# Mutating a minibinder against a Streptomycetaceae thioesterase domain

The target was a thioesterase domain-containing protein from Streptomycetaceae.

Target sequence: MFCFPHAGGDAPAFTPLARALAPVAEVWSVRPPARGGRGRHPMPPDFAALTAAVAEALTPHLTGGDGGRFAFYGQSLGALLAYEVARALPADRRPELVVVAGAPCPAEWAGRTSRDLDAPALLRLTGLEEVVGSDPGLAELALAAIRTDLAVSATYRHRPHAPIGSAIHALAGADDPMLATTGLTGWADHTRGAFGHGVVPGGHLLATVDRPGPVALLTALLADRQAPAPSHHTPTEQSC

Starting binder sequence: SELRKRVEKRVEEIVEEGKRKGESADEVVDKIALLYSAAGVPPEDEDDEKEFKKFIEFLKRIKEEYEKYEKEYKESQ

Folding the sequences together gives this model.
């Protein structure tokens, strides 16, 4: 399963999830440009360029044609990126499942991600303010990373397109302050495969914080992918 | 590096705060994962997959050491 981080996030955010899912899946993380060892790689000028760069970087790892099956998981901004990367891939290299967490669908992204959502607000929403503590250098690094990612996300333009063949499962945390604006059911229009959705225990960063509900659900979804014959998955629940 | 030293110092503070507050090993480990996610510490290995696996093992060691502390503390009560 390939994981796509939230605004200001990086690969370490998925290590609790990787440990919890080890029985059923190997977890890999996408690393955003302009951070860590990729700090010499400037952020692409817009979201379309970011999508293309990530799709290109992932392609060697996807091993299409060997029958390998894989999933994407994206949280918050990473949900939008995971979806757009999956759409940018050739049909024979797309994930079987895209899990999206804490995010409005692409068609509603701009209308639901208000321009009032800023880096200090995200620092507080994620619990990162406590984690950086009183070190102003760590706080500034965290804020700078969030600001960089928000600036690129603000260039996102949804374009009407055919739904992708990958299944989509849309999640929100029960304790996520943004739950009311998430609008999970809109994701149904972005797939012609199976669609599921639900609210699970947890906050805005479901994959980063150890939570029984998100892990149990992902374990079940990934175990079901092991079946060789795809069941026709009618939506099991429609809720807003 | 200077950034790595600041982050490692913050890790030690998170562990000690967790001990004082009676936080679980999972709560402490989650905070450390979030710290590294935000700080952008340069990887020691250019292979992102190897670097990620190294970090998984790092957090495993911290969790095991913290759980050992919890057991020893309870036995001393």
């Amino acid at each position: 399963m390939f994981c796509f981080p939230h605004a200001g996030g990086d690969a370490p955010a998925f290590t609790p999830l990787a440990r919890a899912l080890a029985p059923v899946a190997e977890v890999w993380s996408v690393r955003p440009p302009a951070r860590g060892g990729r700090g010499r790689h400037p952020m692409p000028p817009d979201f379309a360029a970011l999508t293309a760069a990530v799709a290109e970087a992932l392609t060697p790892h996807l091993t299409g044609g060997d029958g390998g099956r894989f999933a994407f998981y994206g949280q918050s901004l990473g949900a939008l990126l995971a979806y757009e990367v999956a759409r940018a891939l050739p049909a024979d290299r797309r994930p079987e499942l895209v899990v999206v967490a804490g995010a409005p669908c692409p068609a509603e992204w701009a209308g639901r991600t208000s321009r009032d959502l800023d880096a200090p607000a995200l620092l507080r929403l994620t619990g990162l303010e406590e984690v950086v503590g009183s070190d102003p250098g760590l706080a500034e690094l965290a804020l700078a990373a969030i600001r960089t990612d928000l600036a690129v996300s603000a260039t996102y333009r949804h374009r009407p397109h055919a739904p992708i063949g990958s299944a989509i499962h849309a999640l929100a945390g029960a304790d996520d302050p943004m739950l009311a604006t998430t609008g999970l059911t809109g994701w149904a229009d972005h797939t012609r495969g199976a669609f599921g959705h639900g609210v699970v225990p947890g906050g805005h960063l479901l994959a980063t914080v150890d939570r029984p509900g998100p892990v149990a659900l992902l374990t079940a979804l990934l175990a079901d992918r092991q079946a060789p014959a795809p069941s026709h998955h009618t939506p099991t629940e429609q809720s807003c | 590096s200077e950034l790595r030293k600041r982050v490692e110092k913050r890790v030690e503070e998170i562990v000690e705060e967790g001990k004082r507050k009676g936080e679980s090993a999972d709560e402490v480990v989650d905070k450390i994962a979030l710290l590294y996610s935000a700080a952008g510490v340069p990887p020691e290995d250019e292979d992102d997959e190897k670097e990620f696996k190294k970090f998984i093992e790092f957090l495993k060691r911290i969790k095991e050491e913290y759980e050992k502390y919890e057991k020893e503390y309870k036995e001393s009560q």

All structures and outcomes here were computed, with no laboratory measurement behind them.

1. With Ala33→Val in place, the binder was predicted to match the starting design, which served as the reference. Ala33, in the binder's second helix, rested against the target's Pro16. Valine kept that contact and also reached the target's Ala13. The site appeared to have room for a slightly larger nonpolar group without rewarding it, and alanine was retained.

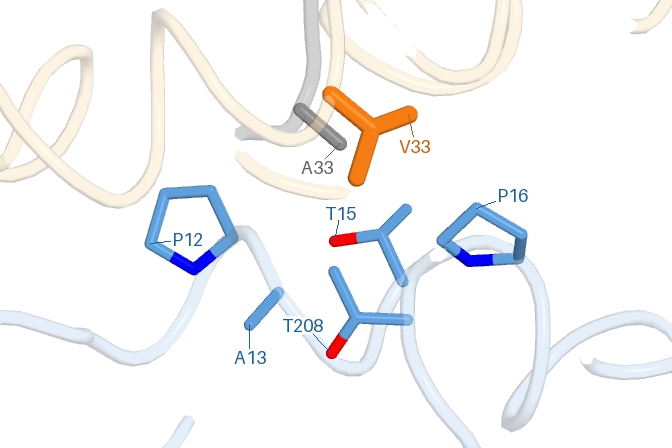
Ala33→Val near target Ala13 and Pro16, with the old side chain in gray, the new one in orange and target residues in blue. Only one of the repeated predictions is pictured each time, with dashes for its possible hydrogen bonds; the text counts only contacts that most of the models share.

2. The Phe58→Ile variant looked like a better binder in the prediction and became the reference. Neither side chain at this position in the third helix made steady contact with the target. Elsewhere, binder Arg6 gained contact with target Leu138 and binder Asp26 with target Val209, while a few other contacts were lost. The benefit was probably indirect, perhaps a change in how the binder's helices settled together.

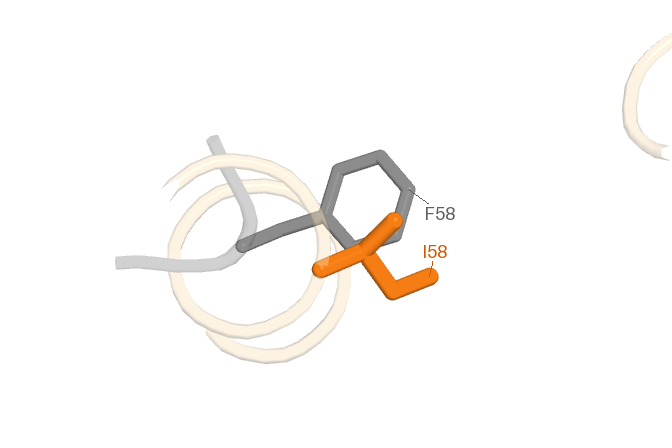
Phe58→Ile, with no target residue close enough to be drawn.

3. The Arg6→Leu form was predicted to grip the target far less tightly. From the first helix, Arg6 had formed a salt bridge with target Asp135 while lying against Leu138. Leucine preserved only the contact with Leu138. Arginine offers both a greasy stem and a charged tip, and this result suggested that the stem alone was not enough. Arg6 stayed.

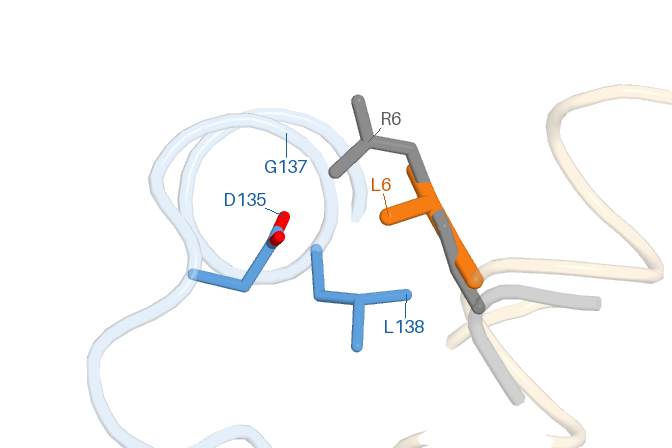
Arg6→Leu beside target Asp135 and Leu138.

4. The Pro42→Asp variant kept its predicted affinity. Pro42, in the loop after the second helix, had made a hydrogen bond through its backbone to target Arg31. Aspartate had no lasting contact, although binder Ala38 regained its contact with target Leu128. The hydrogen bond seemed dispensable or easily offset, and the reference was unchanged.

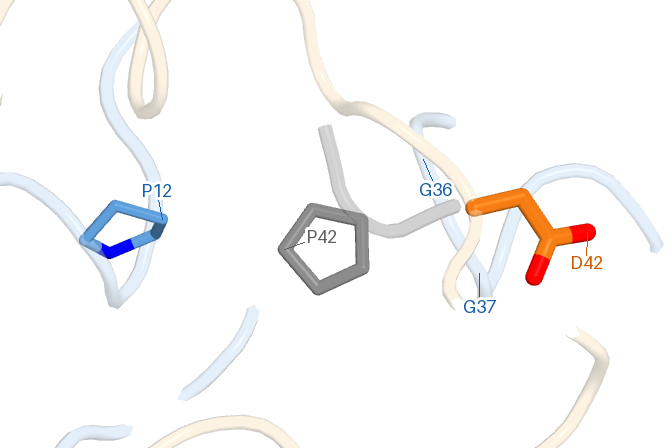
Pro42→Asp near target Pro12, Gly36 and Gly37.

5. In silico, the Ala38→Ile variant's affinity was on par with the reference. Ala38, in the second helix, only grazed the target, whereas isoleucine settled against target Leu141 and Ala142. However, binder Tyr36 lost contact with target Pro12, and Pro42 lost its hydrogen bond. New hydrophobic packing may have been cancelled by losses nearby, and the mutation was not kept.

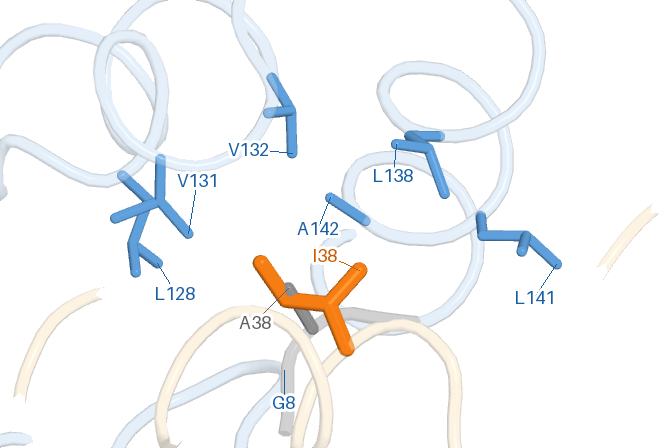
Ala38→Ile among target Leu128, Val132, Leu141 and Ala142.

6. When Lys31→Asn was applied, predicted binding weakened. Lys31, in the second helix, had paired with target Glu130 and lain against Val131. Asparagine still touched Val131 but formed no salt bridge. It is also shorter and a poorer helix former than lysine, so this variant could not separate the role of charge from that of shape. Lysine was retained.

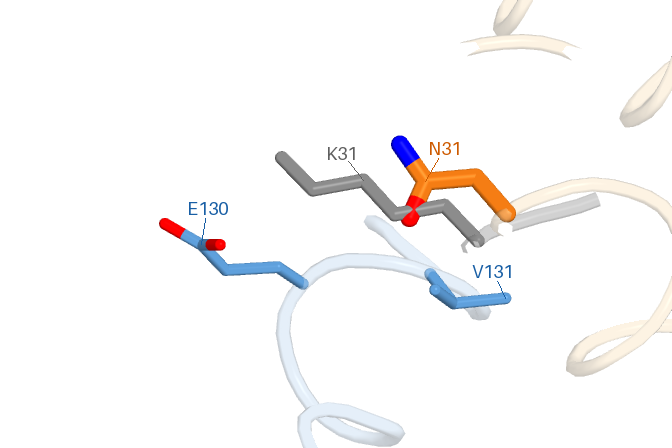
Lys31→Asn beside target Glu130 and Val131.

7. With Ser37→Leu in place, the binder was predicted to underperform the reference. Ser37, in the second helix, had hydrogen-bonded to the backbone of target Asp10 and nestled against Pro12 and Ala13. Leucine touched Asp10 and Pro12 but lost the hydrogen bond, and the binder shifted on the target. The site seemed to suit a small hydrogen-bond donor, so serine stayed.

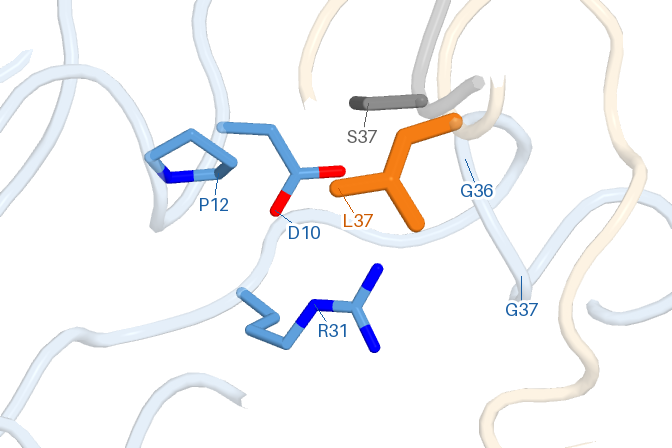
Ser37→Leu near target Asp10 and Pro12, with the old binder laid onto the new pose.

8. In the model, the Glu44→His variant looked like neither a better nor a worse binder. Glu44, a loop residue, had only brushed target Arg31, Arg35 and His41. Histidine lay against both arginines, but binder Asp48 lost its salt bridge with Arg31, and binder Leu34 lost contact with target Leu128. The exchange apparently evened out and was not carried forward.

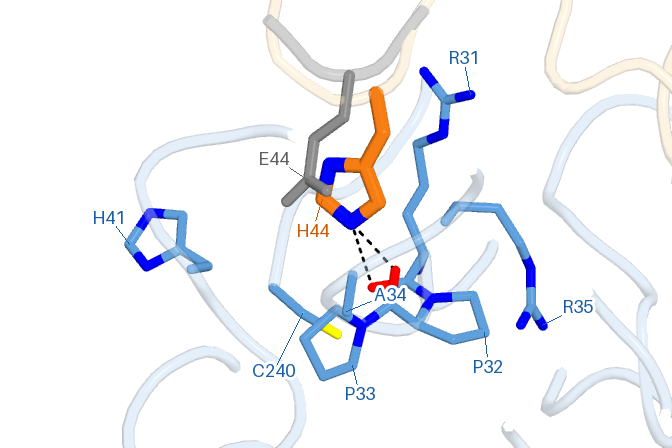
Glu44→His near target Arg31, Arg35 and His41.

9. The Leu34→Ala form had a much weaker predicted grip on the target. Leu34 had reached from the second helix into a hydrophobic patch formed by target Leu128, Val131 and Leu205. Alanine reached only Val131. Trimming the side chain probably left that patch poorly covered, which marked Leu34 as a likely anchor. It was retained.

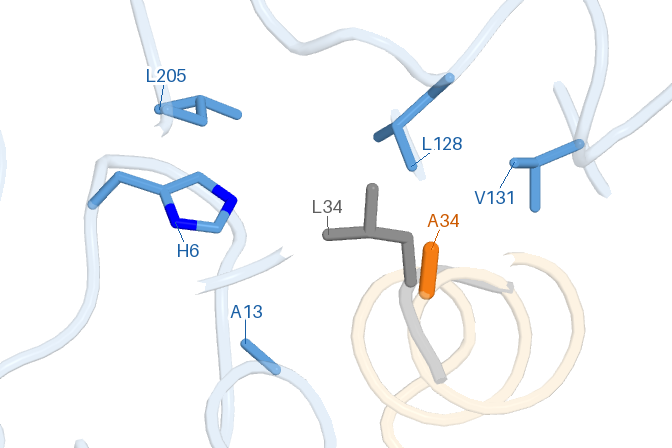
Leu34→Ala facing target Leu128, Val131 and Leu205.

10. The Asp30→Thr variant lost predicted affinity and was discarded. Asp30, in the second helix, had hydrogen-bonded to the backbone of target Val209 and Asp210, despite sharing Asp210's negative charge. Threonine removed that repulsion and bonded to the backbone of target Thr208 instead. A carboxylate is a good acceptor for backbone NH groups, and those bonds may have been worth more than the repulsion cost.

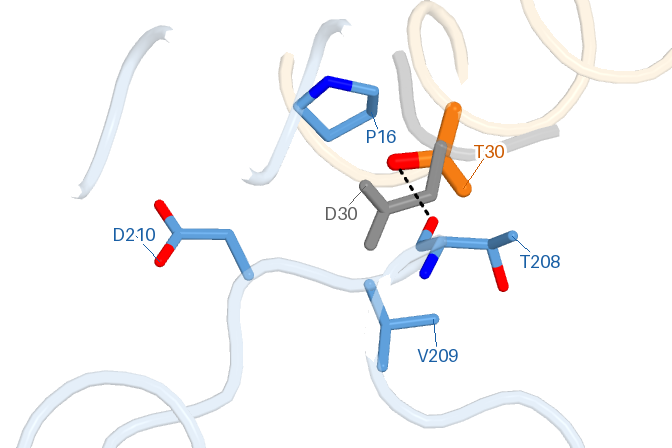
Asp30→Thr beside target Thr208, Val209 and Asp210.

11. In silico, the Arg10→Glu variant's affinity declined relative to the reference. Arg10, in the first helix, had hydrogen-bonded to the backbone of target Glu130, Val131 and Val132. Glutamate cannot donate such bonds to carbonyl oxygens. It found target Ser134 instead and brought a negative charge close to target Asp135. This acidic stretch appeared to prefer a positive donor, and arginine stayed.

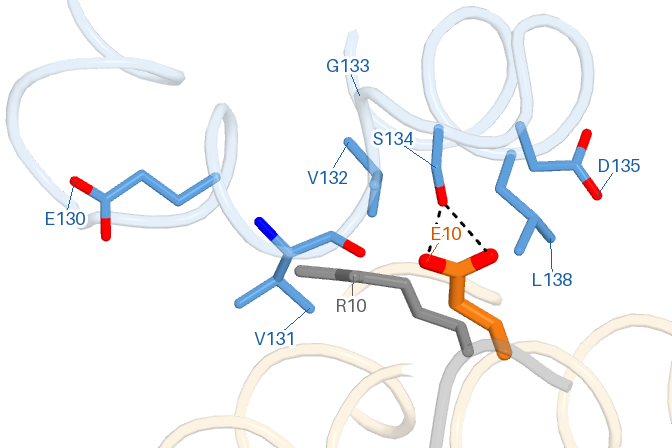
Arg10→Glu along the target segment from Glu130 to Asp135, with Leu138 nearby.

12. When Glu44→Thr was applied, predicted binding weakened sharply. Glutamate had made only glancing contacts from this loop, and threonine made no steady ones. Yet the binder moved on the target, separating binder Arg6 from target Leu138 and binder Asp26 from target Val209. The local contacts did not explain so large a loss. Since histidine had been tolerated, threonine's branched shape may have altered the loop. The reference stood.

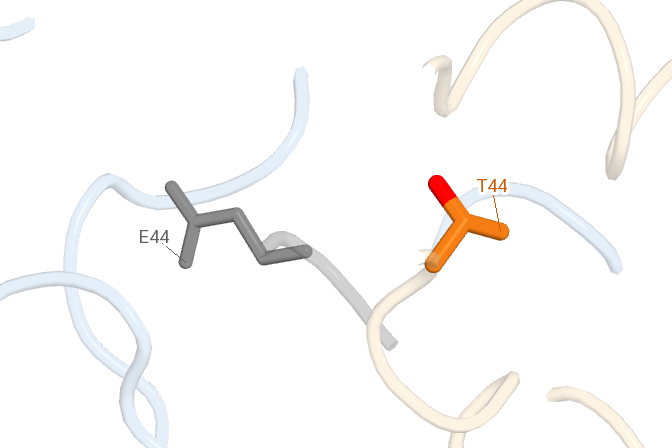
Glu44→Thr, with the old binder laid onto the new pose and no target residue close enough to be drawn.

13. With Leu3→Tyr in place, the binder was expected to underperform the reference. Both side chains, near the start of the first helix, rested on target Leu141, so the larger ring found no new partner. Tyrosine may have fitted this aliphatic surface less well, although the contacts offered no clear explanation. Leucine was kept.

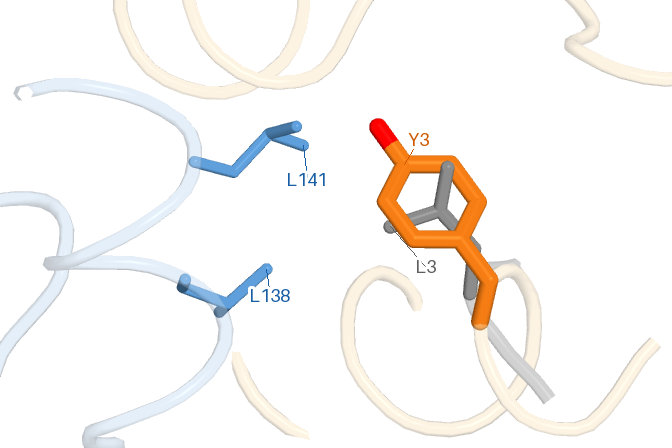
Leu3→Tyr near target Leu138 and Leu141.

14. The Ser37→Asp variant looked like a far worse binder in the prediction and was dropped. As with leucine, the hydrogen bond to the backbone of target Asp10 disappeared, contact with Ala13 was lost and the binder changed position. Aspartate also placed a negative charge next to Asp10. That repulsion plausibly explained why it fared even worse than leucine.

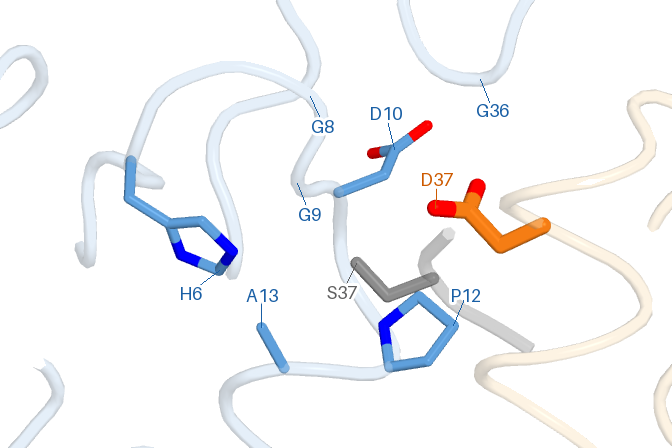
Ser37→Asp beside target Asp10, Pro12 and Ala13.

15. The Phe55→Pro form was predicted to grip the target more tightly and became the reference. Phe55, at the start of the third helix, had touched target Pro12 and Thr15. In a shifted pose, proline sat against target Phe14, Thr15 and Ala18 and the strand residues Val27, Trp28 and Ser29. Binder Asp30 now formed a salt bridge with target Arg19. Proline disrupts the middle of a helix but is often comfortable at its beginning, and its compact, rigid ring may have let this region fit closer to the target.

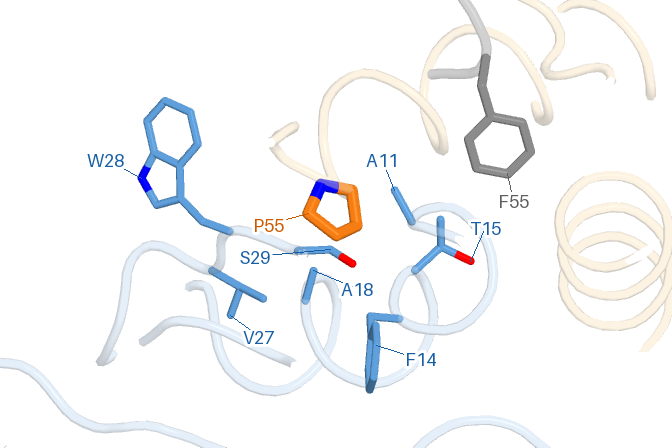
Phe55→Pro among target Phe14, Thr15, Ala18, Val27, Trp28 and Ser29, with the old binder laid onto the new pose.

16. The Leu59→Arg variant lost affinity in the model. Leu59, in the third helix, had lain against target Thr15 and Arg19. Arginine kept the Thr15 contact but put a positive charge near Arg19, and binder Ile58, which touched Thr15 in this reference, lost that contact. Repulsion and poorer packing probably outweighed a new salt bridge between binder Asp26 and target Arg19. Leucine stayed.

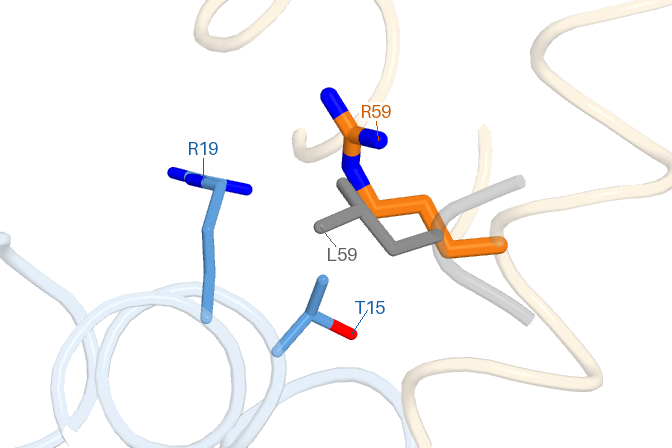
Leu59→Arg beside target Thr15 and Arg19.

17. In silico, the Lys31→Gln variant's affinity was level with the reference. Glutamine gave up the salt bridge with target Glu130 and only skimmed Val131, so that bridge was apparently not essential in this design. Asparagine's earlier penalty may have reflected its shorter length or lower helix propensity, although it was tested against a different reference. The mutation was not adopted.

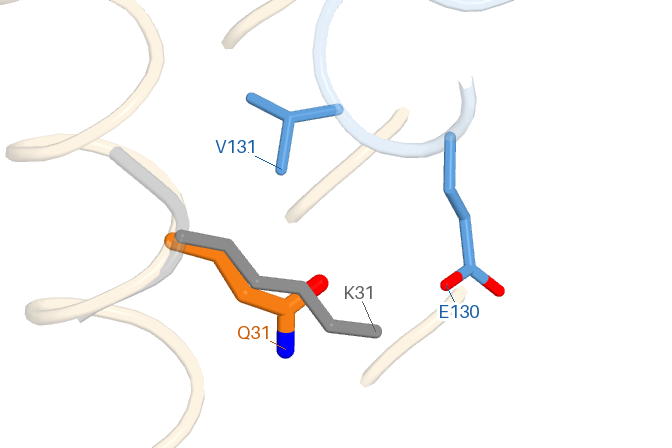
Lys31→Gln beside target Glu130 and Val131.

The best design was variant 15, carrying Phe58→Ile and Phe55→Pro. It was predicted to bind far better than the starting design, and its interface was modelled with confidence.

Final binder sequence: SELRKRVEKRVEEIVEEGKRKGESADEVVDKIALLYSAAGVPPEDEDDEKEFKKPIEILKRIKEEYEKYEKEYKESQ

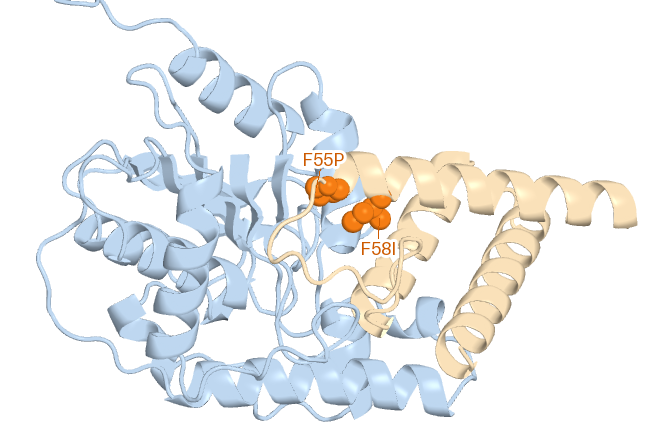
The final complex, with the target in pale blue, the binder in pale orange and the side chains that differ from the start as orange spheres.

For this target, the predictions favored arginine at binder positions 6 and 10, one pairing with target Asp135 and the other bonding to the backbone around Glu130 and Val131. In the second helix, they favored leucine at 34 to cover target Leu128 and Val131, serine at 37 to bond to the backbone of target Asp10, and aspartate over threonine at 30. Leucine was preferred at 3, against target Leu141, and at 59, against target Thr15 and Arg19.

The predicted gains came from replacing the third helix's phenylalanines with proline at 55 and isoleucine at 58. In the final model both touched the target, and the preceding loop lay along it. Binder Glu51 and Lys53 made backbone hydrogen bonds with target Arg31 and Ser29, while binder Phe52 sat against target Phe2, Val30 and Leu58, though these loop residues were never mutated.

The predictions disfavored negative charge near target Asp10 or Asp135, positive charge near target Arg19, bulk at binder position 37 and truncation at 34, as well as asparagine at 31 and threonine at 44. Larger nonpolar side chains at 33 and 38 were tolerated, but their extra contacts brought no predicted benefit.